# Side-chain replacements in a nanobody against a Kocuria DUF6578 protein

The site on this DUF6578 domain-containing protein from Kocuria posed a mixed chemical problem. Tryptophans and small hydrophobic residues lay among acidic loops and helices, so a binder had to cover nonpolar surface while accommodating carboxylates, which are costly to strip of water. All structures and binding effects described here were computed, not measured.

Target sequence: MEIFPGRRGRAHLSSWEQECCGSALRADETALVTLQSAPTMDEDLSGAPVDWLLVLHEDDGPGMPPAHRALVRVERVQEVRLLWQQVSADGVAWAVVPGSARLDDSGAMPGREELAGQEGGVDGWIVDLVILEDLGPQRW

Starting nanobody: QLQLVESGGGLVQAGGSMRLSCAASRNITDDMLGWHRQAPGKQRELVAYIYSDATPYADSVKGRFTISRDNTKNTVYLQMNSLKVEDTAVYYCAAFDPDTQILYWGQGTQVTVSS

The predicted pose of the binder on its target:
């Protein structure tokens, strides 16, 4: 994982995680975040190549990459919207349509309370950020 | 293919408890597993999920609801305590298969909390 002052990159966060547990995050803000390497993130889910996952929870399973706390400047926030296609006759199984991701600038990722009251259809977020300081391994 | 079948819903008085079960048709050890609910006139919302060993909860249910699984029975549970009228909803079990990237839903089970 390459985190050092001045490093620019992209992070992904799923709507399940933000709806559960996330705080608001806004473009042009300095923020404390926890980042984990995303070496195999599927671009059909993220809508773009990403360097990191934003991490909101301890994940201590075997083989999980270490997570690092970082002070960052948030440069851009984009919503990720996916098309889902039914892949079972009974309508209970759904897959992302390959290549369907649309990224739209939003300026902010709403916190979980705002999301619960307002928007459907957002499947995740892409956050462009600049590392200001690596604060070392996240301790839970 | 994965089939998910919810059970355990019904009518319960406020302050009561209820346990929902979700039987899966195959081993679900590696899936991302969740419970969602949809109240009348509202969008479906996440209640709790299991990701690796973490079991995050929505703030509205934290301390009252417990998600768990029994991988030997291929079953996910939601224990709901101190129920409120606001918990009235159809509860859906969901599983995301990371290998196929397919999201599976159950048919839903109605929970009605009376005052």
């Amino acid at each position: 994982m390459e985190i050092f002052p001045g490093r620019r990159g992209r992070a992904h966060l799923s709507s399940w995680e933000q709806e559960c547990c996330g705080s608001a995050l806004r473009a042009d803000e300095t923020a404390l975040v926890t980042l984990q390497s995303a070496p195999t993130m599927d671009e059909d889910l993220s809508g773009a190549p990403v360097d990191w996952l934003l991490v909101l929870h301890e994940d201590d399973g075997p083989g999980m990459p270490p997570a690092h706390r970082a002070l960052v400047r948030v440069e851009r926030v984009q919503e990720v919207r996916l098309l889902w296609q039914q892949v079972s006759a009974d309508g209970v199984a759904w897959a992302v349509v390959p290549g369907s991701a649309r990224l739209d600038d939003s300026g902010a990722m709403p916190g979980r309370e705002e999301l619960a009251g307002q928007e459907g259809g957002v499947d995740g977020w892409i956050v462009d950020l600049v590392i200001l300081e690596d604060l070392g391994p996240q301790r839970w | 293919q994965l089939q998910l079948v919810e059970s355990g819903g019904g009518l319960v008085q406020a302050g009561g408890s209820m346990r929902l079960s979700c039987a899966a048709s195959r081993n679900i050890t590696d899936d991302m597993l969740g419970w969602h609910r949809q109240a009348p006139g509202k969008q479906r919302e996440l209640v709790a999920y299991i990701y690796s060993d973490a079991t995050p909860y929505a703030d509205s249910v934290k301390g009252r609801f417990t998600i768990s699984r029994d991988n030997t029975k291929n079953t996910v549970y939601l224990q709901m305590n101190s129920l409120k009228v606001e918990d009235t909803a159809v509860y859906y079990c969901a599983a995301f298969d990371p290998d196929t990237q397919i999201l599976y839903w159950g048919q839903g089970t109605q929970v009605t909390v009376s005052s």

Numbering runs sequentially along each chain, without an antibody scheme. At the start, the nanobody's framework and its three binding loops, CDR1 to CDR3, surrounded target W16, while CDR3 also paired with a target strand. Each round was compared with the working design, the best variant up to that point.

Round 1. I102Y was predicted to render the binder less potent at binding the target. In CDR3, isoleucine had rested against target V87 and A93, whereas the tyrosine variant could not be placed reliably. The ring may have been too bulky there, and it was not kept.

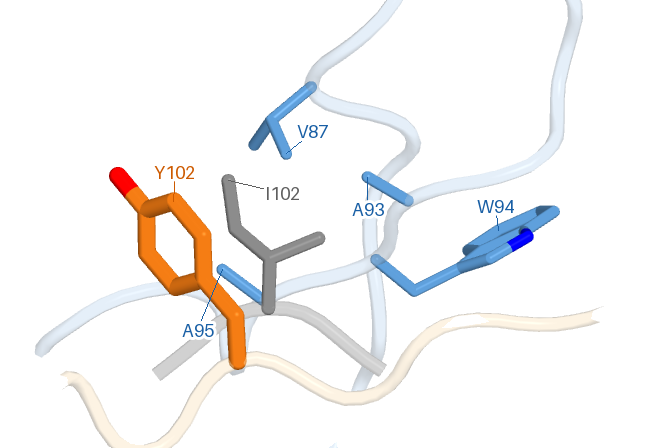
I102Y beside target V87, A93, W94 and A95, with the old side chain gray, the new one orange and target residues blue. The close-ups each come from a single predicted structure, whose polar contacts are dashed; only those that persist from model to model count as bonds in the text.

Round 2. Scoring I102V with L103Y suggested poorer binding. Binder L103 had touched target W84 and made a backbone hydrogen bond with target W94. Shrinking one CDR3 side chain while enlarging its neighbor perhaps disturbed this pairing, but the pose was uncertain. Both were discarded.

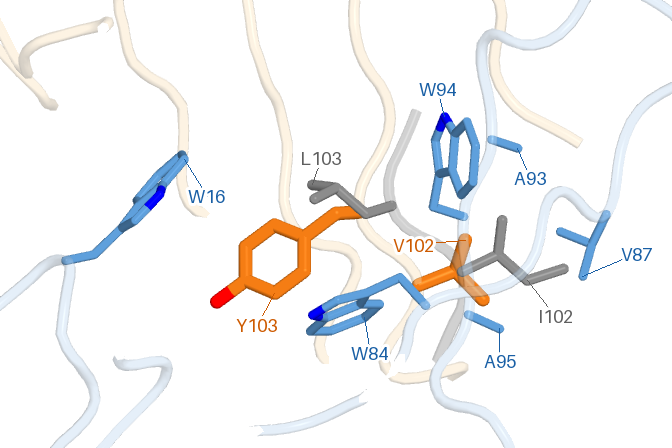
I102V and L103Y near target W84, V87, A93 and W94.

Round 3. The F96M and L103G variant behaved as a severely compromised binder in the predictions and was dropped. Binder F96, in CDR3, had only grazed target L45. No dependable pose emerged, though glycine plausibly gave up leucine's contact with target W84 and loosened the backbone.

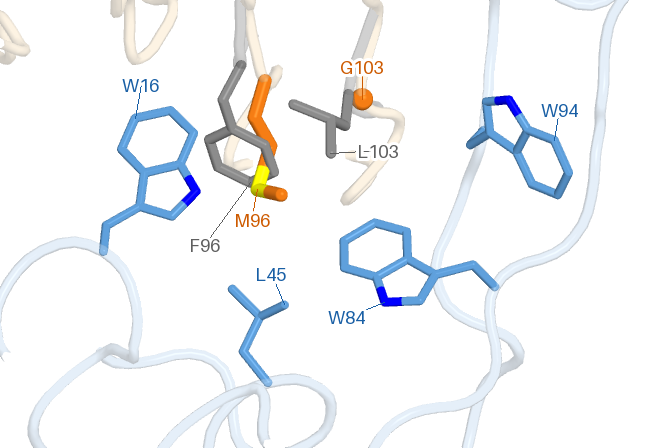
F96M and L103G near target W16, L45, W84 and W94.

Round 4. Y49K with I102T made for a worse predicted binder. In CDR2, Y49 had covered target W16 and C20 and hydrogen-bonded to target H57. Both replacements put more polar groups at nonpolar contacts, a possible cost that the unsettled pose could not confirm. Neither was retained.

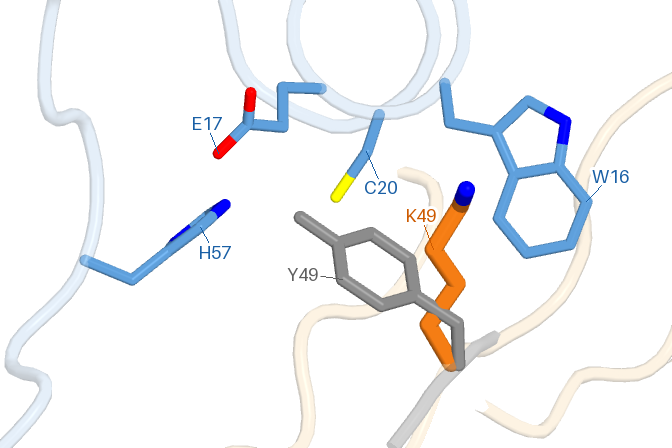
Y49K laid onto the earlier design's pose, with target W16, E17, C20 and H57.

Round 5. Y49R left the binder's expected potency about equal to the working design's. Arginine still lay against target W16 and formed a salt bridge with target E19, perhaps offsetting lost contacts with target C20 and H57. Binder L103 also reached W16 as binder A94 left it. Tyrosine stayed.

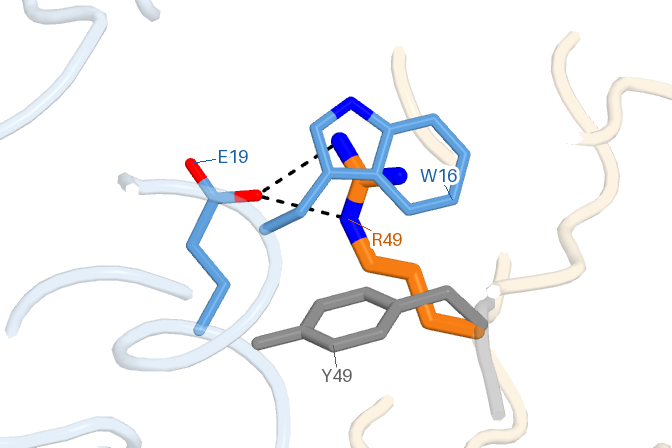
Y49R with target W16 and E19, the old binder laid onto the new pose.

Round 6. Modelling G34Y with Y49D pointed to poorer binding, so the starting design stood. Binder G34, in CDR1, had just brushed target W16. Without a trustworthy pose, two explanations remained conjectures: tyrosine crowded that tryptophan, or aspartate was repelled by nearby target glutamates.

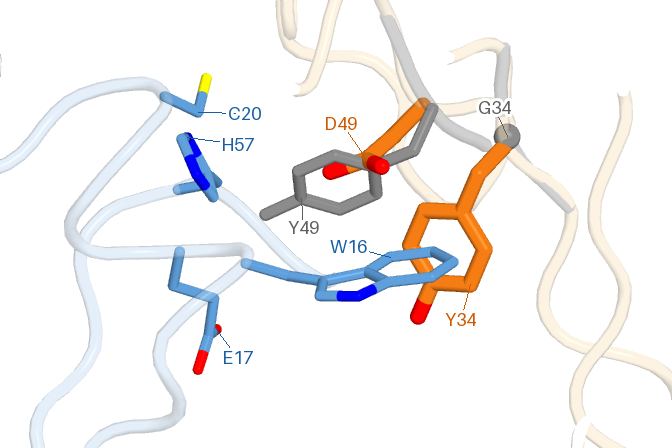
G34Y and Y49D laid onto the earlier design's pose, with target W16, E17, C20 and H57.

Round 7. The D53T and Y57M variant was computed to be a greatly improved binder and became the working design. In CDR2, D53 had faced the like charge of target D60; threonine hydrogen-bonded to it instead. Binder position 57 stayed marginal, while binder Y49 gained target E17 and binder F96 settled against target L45 and W84. Relief of repulsion seemed the likeliest cause, although neither replacement was tested alone.

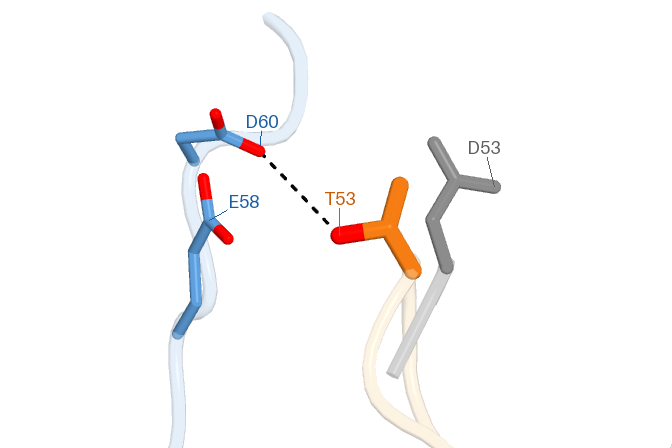
D53T beside target E58 and D60.

Round 8. Y49F with Y51K made for a better modelled binder, and both were carried forward. Phenylalanine preserved the packing against target W16, E17 and C20, suggesting that the hydroxyl was dispensable. Binder Y51 had scarcely reached target D59, whereas lysine lay against it and formed a salt bridge with target E17. Binder S52 switched its hydrogen bond from target D59 to D60.

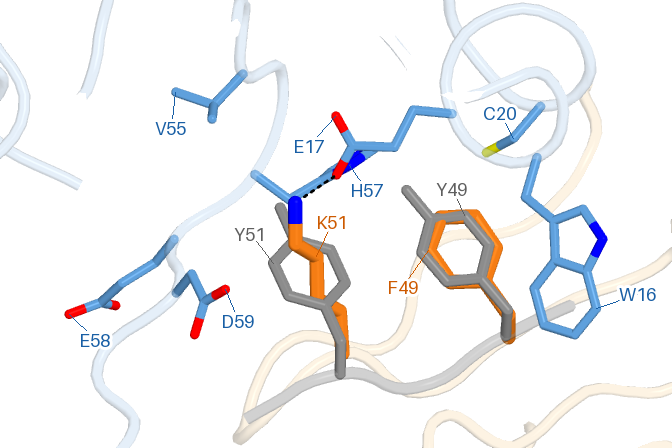
Y49F and Y51K among target W16, E17, C20 and D59.

Round 9. F49K with Q101R was predicted to render the binder far less potent, and the pair was rejected. Lysine formed a salt bridge with target E19 but left target E17 and C20. In CDR3, arginine traded glutamine's hydrogen bond to target D42 for salt bridges with D42 and D44. However, framework H36 and L46 both lost target W16, suggesting that new charge pairs did not repay lost packing.

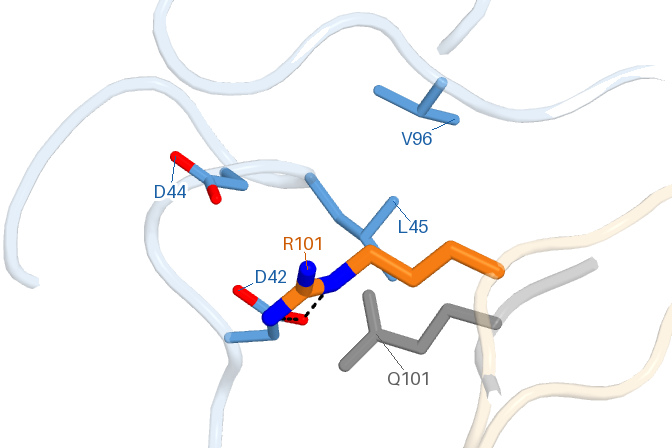
Q101R beside target D42, D44, L45 and V96.

Round 10. Scoring P56L suggested much poorer binding, so proline remained. This CDR2 residue had touched target H57, and leucine added target C20 and C21. Elsewhere, binder K51 lost target D59 and binder I102 lost target V87. These exchanges did not explain so large a drop; proline's rigidity may have supported the loop.

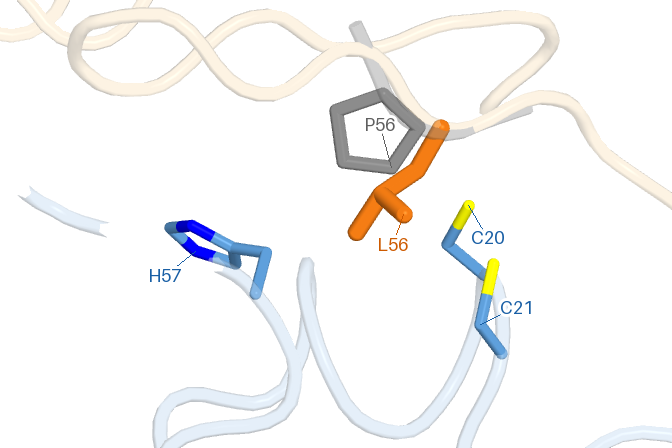
P56L beside target C20, C21 and H57.

Round 11. The G34I and F49N variant behaved as a badly compromised binder in the calculations and was set aside. Isoleucine found no stable contact, and asparagine lost the ring's packing against target W16, E17 and C20. Binder H36 also left W16, while binder K51 moved its salt bridge from target E17 to D59. Uncovering the tryptophan probably contributed.

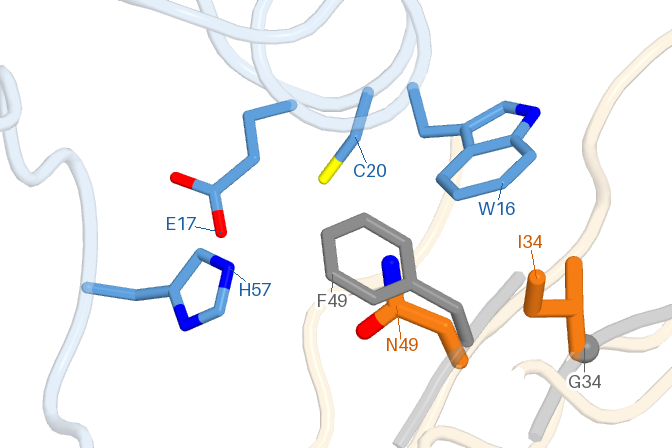
G34I and F49N near target W16, E17, C20 and H57.

Round 12. L103T made for a far worse predicted binder. Threonine kept the backbone hydrogen bond with target W94 but no longer reached target W84, and binder K51 lost packing against target E17. Strand pairing apparently needed support from a longer nonpolar side chain, and leucine stayed.

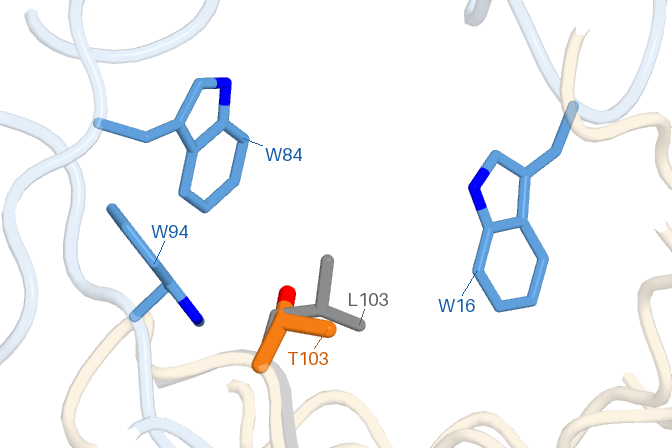
L103T beside target W16, W84 and W94.

Round 13. Q101H was expected to render the binder more potent and joined the working design. Histidine retained glutamine's hydrogen bond to target D42 and its contact with target L45, adding packing and a backbone hydrogen bond with target V96. Binder W105 gained packing against target V92, though binder I102 lost target A93. Longer strand pairing may have explained the gain.

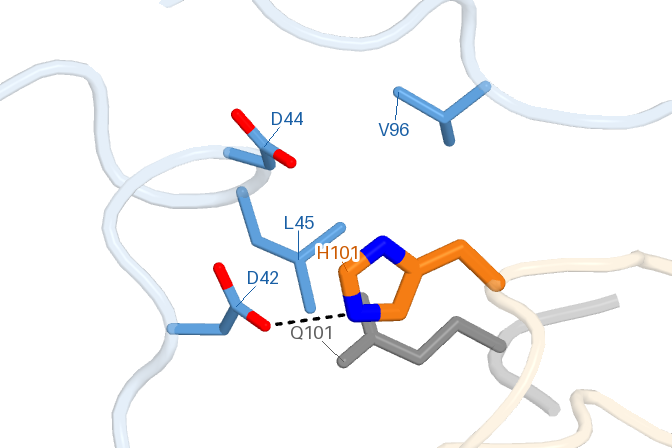
Q101H beside target D42, D44, L45 and V96.

Round 14. Modelling P56T with Y104N suggested poorer binding, and neither was adopted. Threonine added contacts with target C20 and C21 and a hydrogen bond to target H57, while asparagine in CDR3 still touched target A93. Binder K51 lost target D59, and binder S52 shifted its hydrogen bond from target D60 to D59, again hinting that proline organized CDR2.

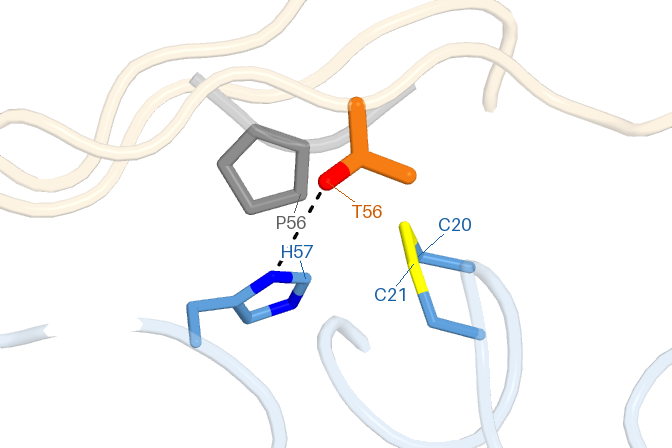
P56T beside target C20, C21 and H57.

Round 15. The F49K and T53G variant was predicted to be a heavily compromised binder and was discarded. Lysine again exchanged target E17 and C20 for a salt bridge with target E19, while glycine forfeited the hydrogen bond to target D60. The pose shifted, and binder H36 and L46 lost target W16. Either replacement could have been responsible.

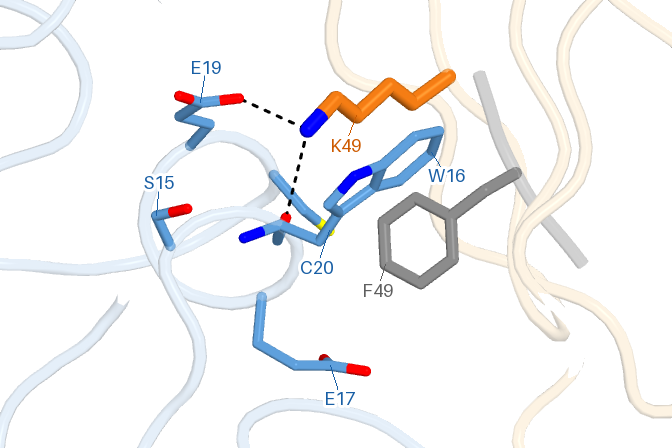
F49K near target W16, E17, E19 and C20.

The best design overall came from round 13. It carried Y49F, Y51K, D53T, Y57M and Q101H, and was predicted to bind far better than the start, with a confidently modelled interface.

Final nanobody: QLQLVESGGGLVQAGGSMRLSCAASRNITDDMLGWHRQAPGKQRELVAFIKSTATPMADSVKGRFTISRDNTKNTVYLQMNSLKVEDTAVYYCAAFDPDTHILYWGQGTQVTVSS

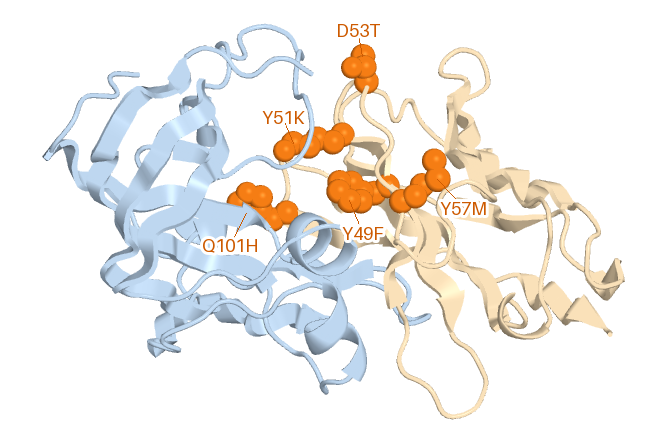
The final complex, with the target pale blue, the binder pale orange and side chains that differ from the start as orange spheres.

The predictions favored a binder that enclosed target W16 with M32, H36, L46, F49, A94 and L103. Binder position 49 suited an aromatic ring, although arginine matched tyrosine. Lysine, aspartate and asparagine there appeared only in losing pairs, as did larger residues at binder G34. Toward the acidic surface, the preferred CDR2 offered a positive K51 to target E17 and neutral hydroxyls at S52 and T53 to target D60, with proline retained at 56.

Along the target strand, the predictions favored backbone hydrogen bonds from binder H101, L103 and W105, with isoleucine at 102 and hydrophobic F96 and L103 against target W84. They argued against a bulky ring at binder 102, a short side chain at 103, an acid facing target D60, and salt bridges gained at the expense of packing around target W16.